# Mutating a minibinder against a DUF4097 protein

The target is a DUF4097 domain-containing protein from Thermococcus paralvinellae.

Target sequence: MIFESVEKIKVSIENGTITVEGWNEGYVEVEYTATDEAGIITKMEGNKLIIETPRRRFFKLFKNSPKGEVNVKINIPSDVPVQVVIANGSVNGRNALFELISSVNCDISLEGCRAKTLATVSGRIRASIKTADSLTVATVNGPIELTLEELEDNVTVSSVNGDIHIFLSEFCDAKIRANAVNGSIHIEDTHSINAGKYGVNVSTLNGSITIELI

Starting binder sequence: EALDRLTAAFAAEFAKALERLKKAEEDADDGSEENLEKLRRARRQVSDIVDAWVRVLLEDPKDRFMPDGSEDDWKKLVADFSDDGRFSLPPRR

This is the structural model for those sequences.
Amino acid sequence: MIFESVEKIKVSIENGTITVEGWNEGYVEVEYTATDEAGIITKMEGNKLIIETPRRRFFKLFKNSPKGEVNVKINIPSDVPVQVVIANGSVNGRNALFELISSVNCDISLEGCRAKTLATVSGRIRASIKTADSLTVATVNGPIELTLEELEDNVTVSSVNGDIHIFLSEFCDAKIRANAVNGSIHIEDTHSINAGKYGVNVSTLNGSITIELI
Amino acid sequence: EALDRLTAAFAAEFAKALERLKKAEEDADDGSEENLEKLRRARRQVSDIVDAWVRVLLEDPKDRFMPDGSEDDWKKLVADFSDDGRFSLPPRR
Repeated sequence: MIFESVEKIKVSIENGTITVEGWNEGYVEVEYTATDEAGIITKMEGNKLIIETPRRRFFKLFKNSPKGEVNVKINIPSDVPVQVVIANGSVNGRNALFELISSVNCDISLEGCRAKTLATVSGRIRASIKTADSLTVATVNGPIELTLEELEDNVTVSSVNGDIHIFLSEFCDAKIRANAVNGSIHIEDTHSINAGKYGVNVSTLNGSITIELI
Repeated sequence: EALDRLTAAFAAEFAKALERLKKAEEDADDGSEENLEKLRRARRQVSDIVDAWVRVLLEDPKDRFMPDGSEDDWKKLVADFSDDGRFSLPPRR
């Protein structure tokens, strides 16, 4: 499926995998596979592309929604913001802009992306971020691994239960604040991470925080 | 959008609550009733913030995917929390 003139996209999947890859074309391409009668609805609302699993509506009152999984692959221009809502499964991104990933039981894996908000209740977050501009990463249960290449504003990383591991490039102009209530904090000893312009604020209730230079 | 702003607000409030909790744990080492009561309040505040955040985070998935869902469906979505879907603060070490 091909979509022209897309300025933003919202993807809402109950169960399955969402893969988003930035490309050099000016249009959006969407492909999907599904199991067990599962499917998606695609629609344009102005210049917003909406991709979603069918809602449980009153006309389906006497049947449960299909229990299958949907695997969605999206090729998108790298600057088009993506919002993701997913209940169960995984999100994989490469060279894309995630304005929001909001999830319940979900593994999030990003490579070379930009992001503003990454949030899940349970699952692993592993994200390599090219440019962080007011990034917030939050989870209740699960580890967070974050690689930051460049900062343009403050970064906030929060976990209730889980280890947090952050890799900072030498080009991050960062100052670190870390708090682990029940756990240890290891910050690589370098002069450059104590006097930076942008705050990297890291907090966990139960878990250890490790911050390294790469 | 509204969810991204609410997530940032949660993260800020959570960080503040953890700073208060860490200080309250340190002060409670003296064993005084006053400092033990402050510790209990700090733990409750963290619990309340996390519970409120979980409910905010799950609002859209619940309405979209489980509009007439049972309590069992809700518990399945929040399986890593307490038995009734509320976050419980782990025991102090």

All structures and mutational effects described here come from computation, and none has been measured experimentally.

## The helices facing the target's strands

The first trial introduces L57K and D80L into the starting binder, our initial template. Leu57, in helix 2, rests against target Val121, while Asp80, in helix 3, only grazes target Ser122 and Asn141. Predicted binding is greatly reduced. The variant cannot be placed on the target with confidence, so its contacts are unknown. A charge beside the valine is plausibly costly, but either mutation could be responsible.

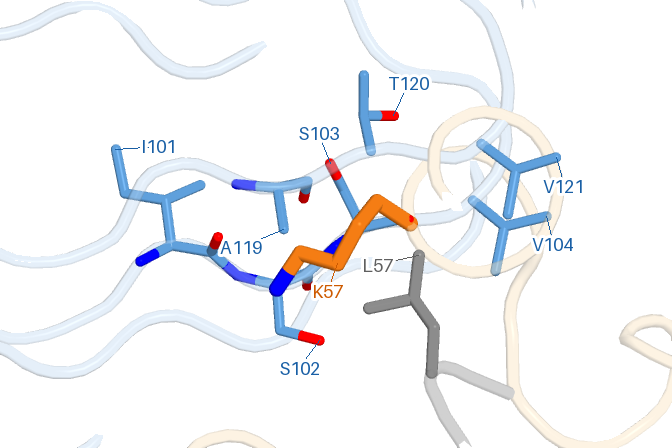
L57K near target Val104 and Val121, with the variant superposed on the template's pose, the old side chain gray, the new one orange and target residues blue. In every panel, a dashed line is a polar contact in that particular model; the description keeps to bonds found in a majority of the models.

Next come D4Q and E25K, at opposite ends of helix 1. Asp4 lies against target Thr117, and Glu25 just reaches target Val181 and Asn182. The pair is predicted to be strongly beneficial and becomes part of the template. Gln4 hydrogen-bonds to the backbone of target Glu99 and leans on Leu100, while Lys25 hydrogen-bonds to target Asn182. Helix 3 also gains contacts. Securing both ends of helix 1 and removing an acid near target Glu99 may each help, though their shares cannot be separated.

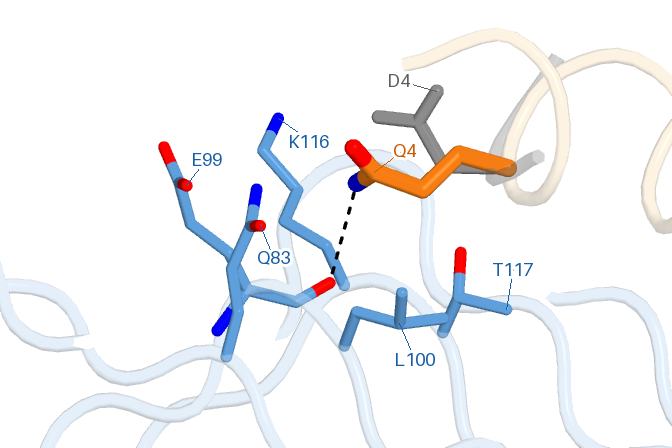
D4Q beside target Glu99, Leu100 and Thr117.

F87L and S88D alter the binder's C-terminal loop, where Phe87 contacts target Asn105 and Cys106 and the Ser88 backbone hydrogen-bonds to target Ser122. Predicted binding is reduced. The binder shifts, putting Leu87 on target Leu205 and leaving Asp88 in marginal contact with target Asn161. A backbone hydrogen bond between binder Phe65 and target Arg56 also disappears, so part of the cost may arise far from the mutations.

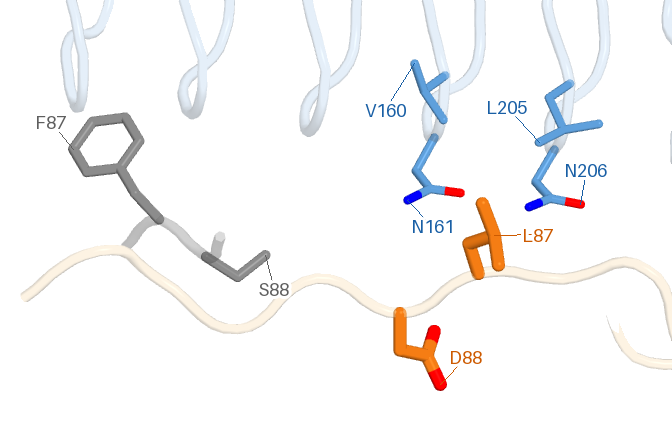
F87L and S88D near target Val160, Asn161 and Leu205, with the old binder superposed on the new pose.

W53F changes a helix 2 tryptophan that covers target Ala119, Ala138, Thr139 and Val140. Predicted binding is improved, and W53F joins D4Q and E25K in the template. Phe53 touches only target Ala138 and Val140, but other binder residues gain partners: Val54 meets target Val140, Leu57 target Thr120, and Phe14 target Ser203. The short side chains on these strands probably offer little depth for an indole, and a smaller ring may let the helices settle while keeping the patch covered.

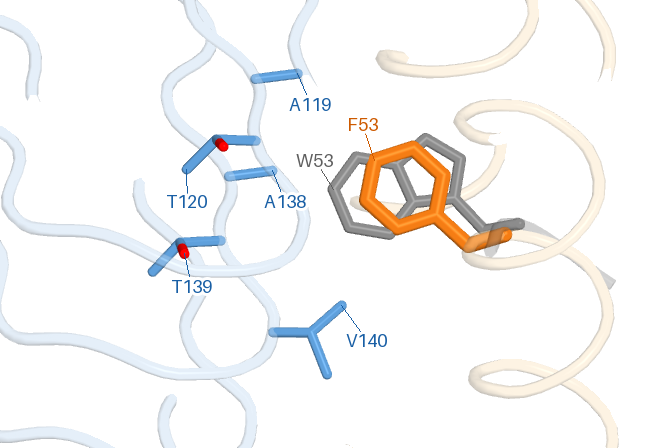
W53F over target Ala119, Ala138 and Val140.

F14L and L77V each shrink a hydrophobic side chain. Phe14, in helix 1, spans target Ser158, Ser159, Val160 and Ser203, and Leu77, in helix 3, lies against target Arg56. This combination is predicted to be strongly deleterious. In the shifted complex, Leu14 hardly reaches its patch and Val77 has no lasting target contact. A broad ring seems better suited to a surface of low serines, although the loss at binder position 77 could matter too.

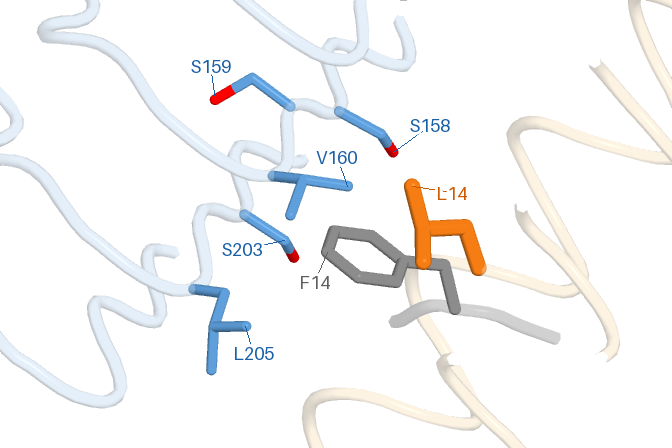
F14L above target Ser158, Ser159, Val160 and Ser203.

Another trial combines F14W with F53D, replacing the ring on the serines around target Val160 and the ring on target Ala138 and Val140. A large reduction in predicted binding follows. Trp14 remains engaged, hydrogen-bonding to the backbone of target Ser159 and touching Val160 and Leu205, whereas Asp53 finds no stable partner. The likelier cause is a short, charged side chain facing a nonpolar patch, but the tryptophan is not tested alone.

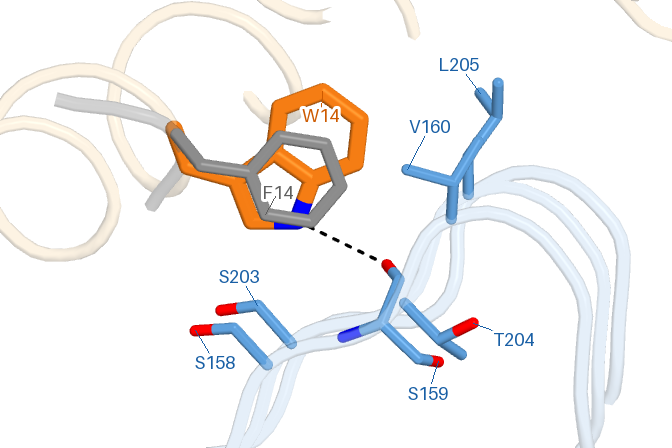
F14W with target Ser159, Val160 and Leu205.

L57A trims the leucine that sits on target Thr120 and Val121. By itself, it greatly reduces predicted binding. Ala57 merely brushes target Ser102, and its neighbors loosen: Phe53 leaves target Ala138 and Val54 leaves target Val140. New contacts from binder Pro61 and Arg64 do not compensate. Leu57 appears both to bury hydrophobic surface and to seat the middle of helix 2.

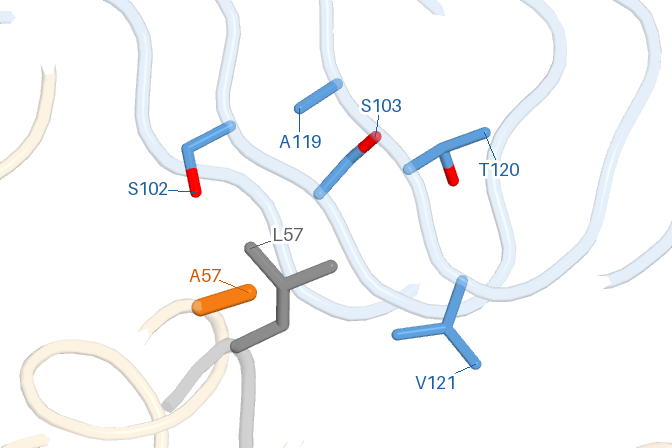
L57A facing target Ser102, Thr120 and Val121.

## The helix ends and neighboring surface

R64E reverses a charge near the end of helix 2, where Arg64 rests on target Val85, close to the likewise positive target Lys10. The mutation is predicted to be strongly deleterious. Locally it looks attractive, since Glu64 forms salt bridges with target Lys10 and Arg55 and a hydrogen bond to Ser12. However, binder Met66, Asp68 and Trp74 lose their respective contacts with target Leu61, Phe58 and Ala87. Salt bridges compete with hydration, and these may be worth less than the lost packing.

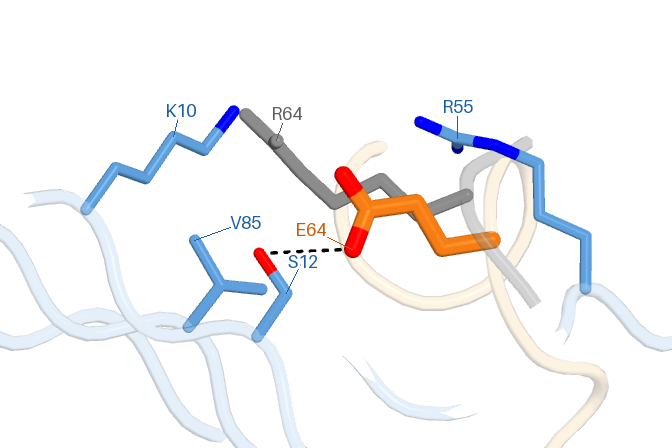
R64E among target Lys10, Ser12, Arg55 and Val85.

At the start of helix 1, L3M replaces a leucine touching target Leu100. Predicted binding is essentially unchanged, and the template keeps Leu3. Met3 makes the same contact, suggesting that another flexible nonpolar side chain can do the job. Binder Met66 loses touch with target Leu61 at no evident cost.

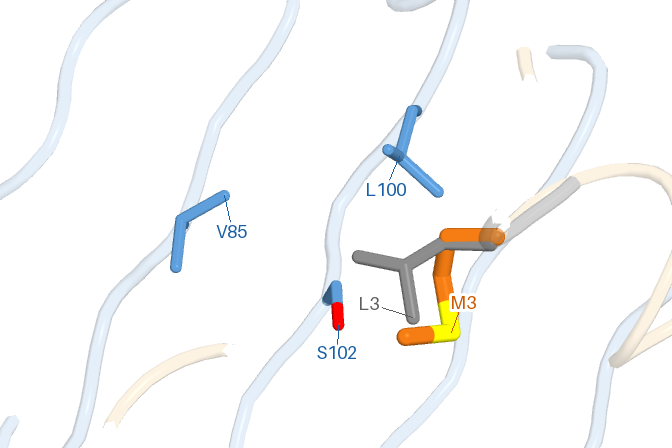
L3M next to target Val85, Leu100 and Ser102.

K16A and P61V are tried together. Lys16, in helix 1, has no persistent target contact, and Pro61, in helix 2, skims target Val85 and Val104. The pair is predicted to be neutral and is not retained. Val61 fits against target Ala87 and Val104, but binder Trp74 and Leu77 give up target Ala87 and Arg56, so gains and losses may cancel.

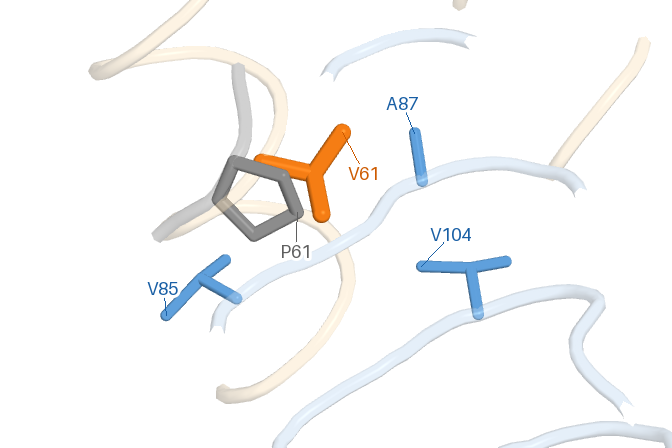
P61V beside target Val85, Ala87 and Val104.

F81Y adds a hydroxyl to a helix 3 ring that lies against target Asn88. Here predicted binding is reduced. The binder moves, Tyr81 ends up only lightly touching target Asn161, and the binder loop from Met66 to Asp68 loses packing against the target. The hydroxyl may be hard to accommodate in the original position, although the contacts reveal no specific clash.

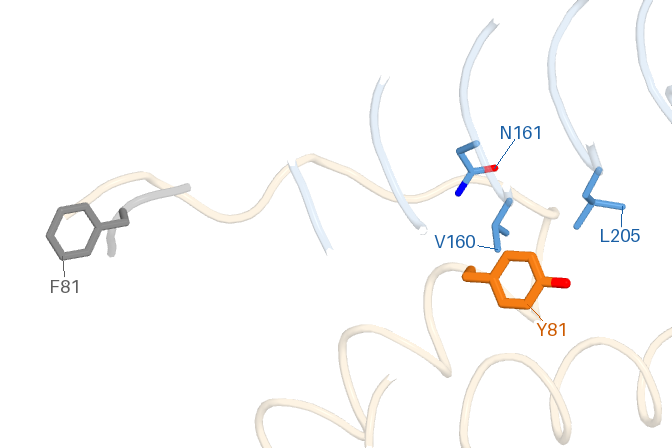
F81Y near target Val160, Asn161 and Leu205, with the old binder overlaid on the new pose.

In helix 2, L58T replaces a leucine resting on target Val104. The predicted effect is strongly deleterious. Thr58 still touches that valine, but the complex rearranges and the backbone bond from binder Phe65 to target Arg56 is lost. Threonine is shorter, more polar and less favorable in a helix, so it may keep the same partner without holding the same geometry.

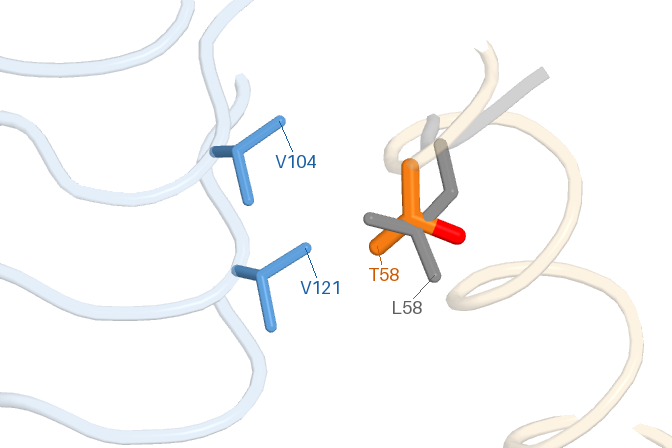
L58T with target Val104 and Val121.

## The binder's loops and flanking helices

R64L and M66Y span the exit from helix 2. Arg64 lies on target Val85 near Lys10, and Met66 contacts target Arg56 and Leu61. Together the mutations reduce predicted binding. Leu64 makes only glancing contact with target Ser12, Arg55 and Arg56, as does Tyr66 with target Glu14, and binder Asp68, Trp74 and Leu77 lose contacts. Any relief of charge repulsion seems outweighed by poorer packing, which could stem from either mutation.

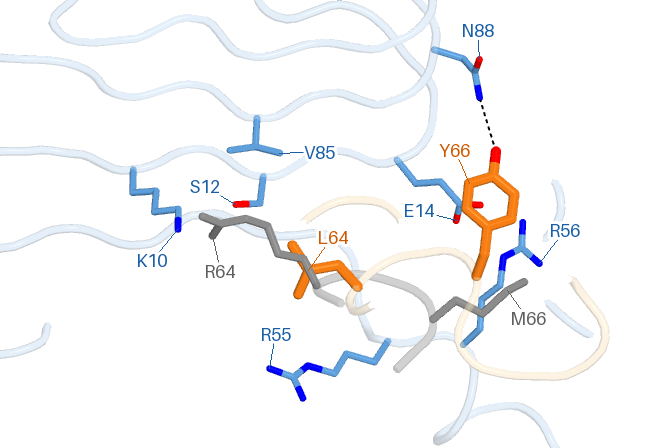
R64L and M66Y around target Ser12, Glu14, Arg55 and Arg56.

R93N changes the binder's C-terminal residue, which only just reaches target Asn182. It is predicted to be neutral, and the template stays as it is. Asn93 has no consistent target contact, as one might expect of a tail that contributes little with either residue.

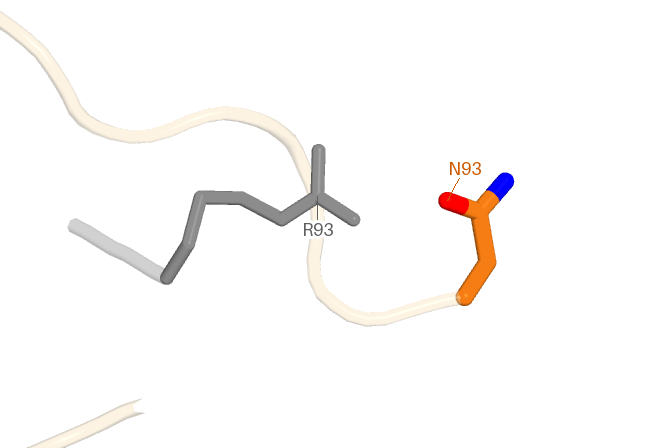
R93N, with the old binder overlaid on the new pose and no target residue near enough to draw.

F87I replaces a loop ring that, in the current template, touches target Val121. Predicted binding is about unchanged, and the mutation is not carried forward. Ile87 grazes target Val140 and Val160, while binder Asp68 trades its contact with target Phe58 for a salt bridge to Arg57. The ring therefore seems dispensable. This casts suspicion on S88D in the earlier pair, although that trial used leucine and a different template.

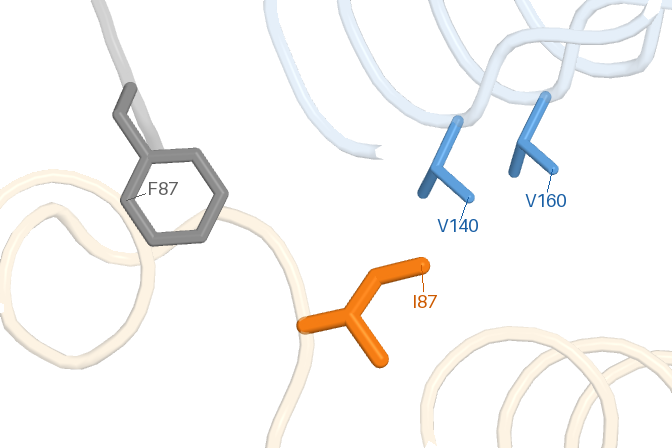
F87I near target Val140 and Val160, with the old binder superposed on the new pose.

F53M and L57V alter successive turns of helix 2, where Phe53 covers target Ala138 and Val140 and Leu57 covers target Thr120 and Val121. Predicted binding is sharply reduced. The binder shifts, Met53 scarcely touches its patch, and Val57 makes a backbone hydrogen bond to target Ser102 in place of the leucine's packing. Binder Phe10, Phe14 and Val54 also lose contacts. Both replacements are nonpolar, so shape and reach probably matter at one or both positions.

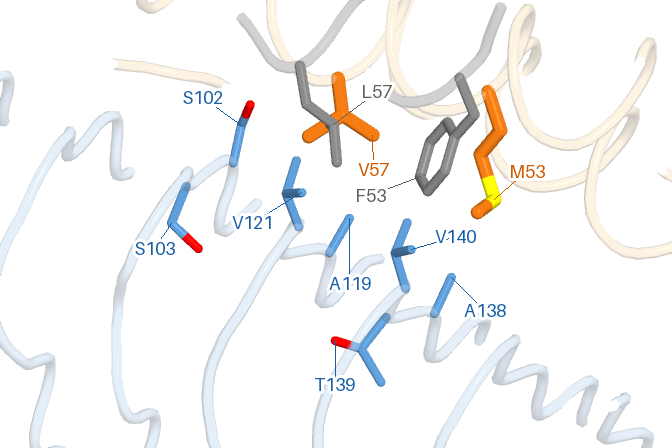
F53M and L57V opposite target Ser102, Val121, Ala138 and Val140.

R64H is paired with V78I. Arg64 contacts target Val85, while Val78, in helix 3, touches target Val104 and hydrogen-bonds through its backbone to target Asn105. The combination is predicted to be deleterious. In a shifted pose, His64 meets target Glu52 and Arg55 and bonds to the Thr53 backbone, but Ile78 holds no steady contact. The histidine may draw the binder out of place, or the isoleucine may not fit.

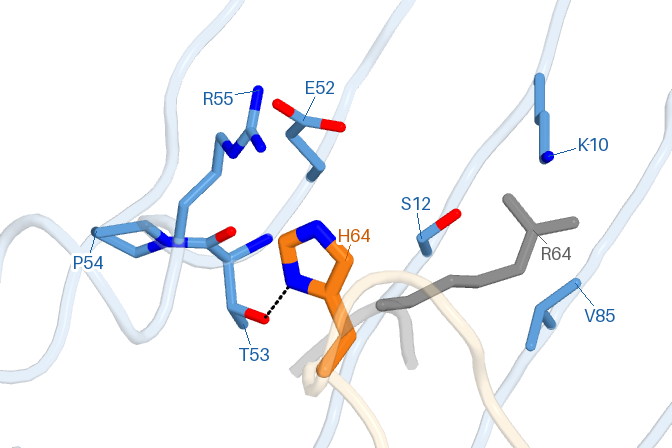
R64H with target Glu52, Thr53, Arg55 and Val85.

L3H puts an imidazole in place of the helix 1 leucine on target Leu100. Predicted binding is greatly reduced. His3 keeps that contact and adds a hydrogen bond to target Ser102, yet the binder moves, separating its Val54 from target Val140 and breaking the backbone bond between its Phe65 and target Arg56. Since methionine is tolerated here, the polarity or rigid shape of histidine is the likely problem.

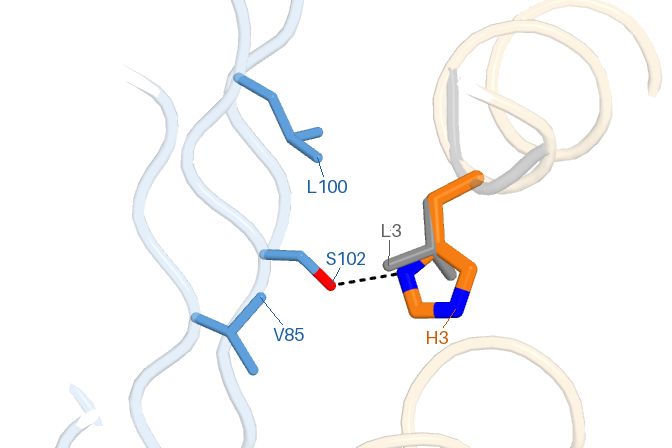
L3H beside target Val85, Leu100 and Ser102.

## The interface as a whole

The best design carries D4Q, E25K and W53F. Its predicted binding is greatly improved over the start, and its interface is modelled with confidence.

Final binder sequence: EALQRLTAAFAAEFAKALERLKKAKEDADDGSEENLEKLRRARRQVSDIVDAFVRVLLEDPKDRFMPDGSEDDWKKLVADFSDDGRFSLPPRR

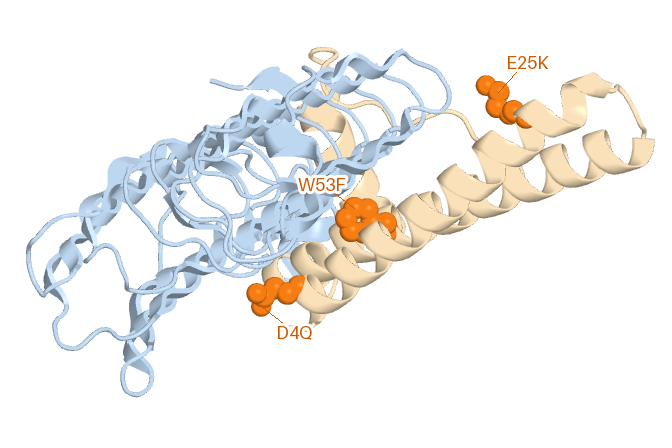
The final complex, with the target pale blue, the binder pale orange and the side chains from D4Q, E25K and W53F as orange spheres.

The predictions favor a binder that lays closely fitted nonpolar side chains across the target's small strand residues and adjoining loop valines. In helix 2, that means full-length leucines at 57 and 58, against target Val121 and Val104, and phenylalanine in preference to tryptophan at 53, over target Ala138 and Val140. In helix 1, position 3 accepts leucine or methionine against target Leu100. Phenylalanine looks best at 14, on the serines around target Val160, although its alternatives appear only in double mutants. Gln4 and Lys25 are favored as a pair, supplying hydrogen bonds at the two ends of that helix.

Beyond this core, the predictions favor keeping binder Arg64 and Phe81 and preserving the backbone bond from binder Phe65 to target Arg56. Binder positions 16, 61, 87 and 93 appear more forgiving. The changes to avoid are shortening the core side chains, making them polar or charged, and adding a salt bridge or hydrogen bond at the expense of packing elsewhere on the target.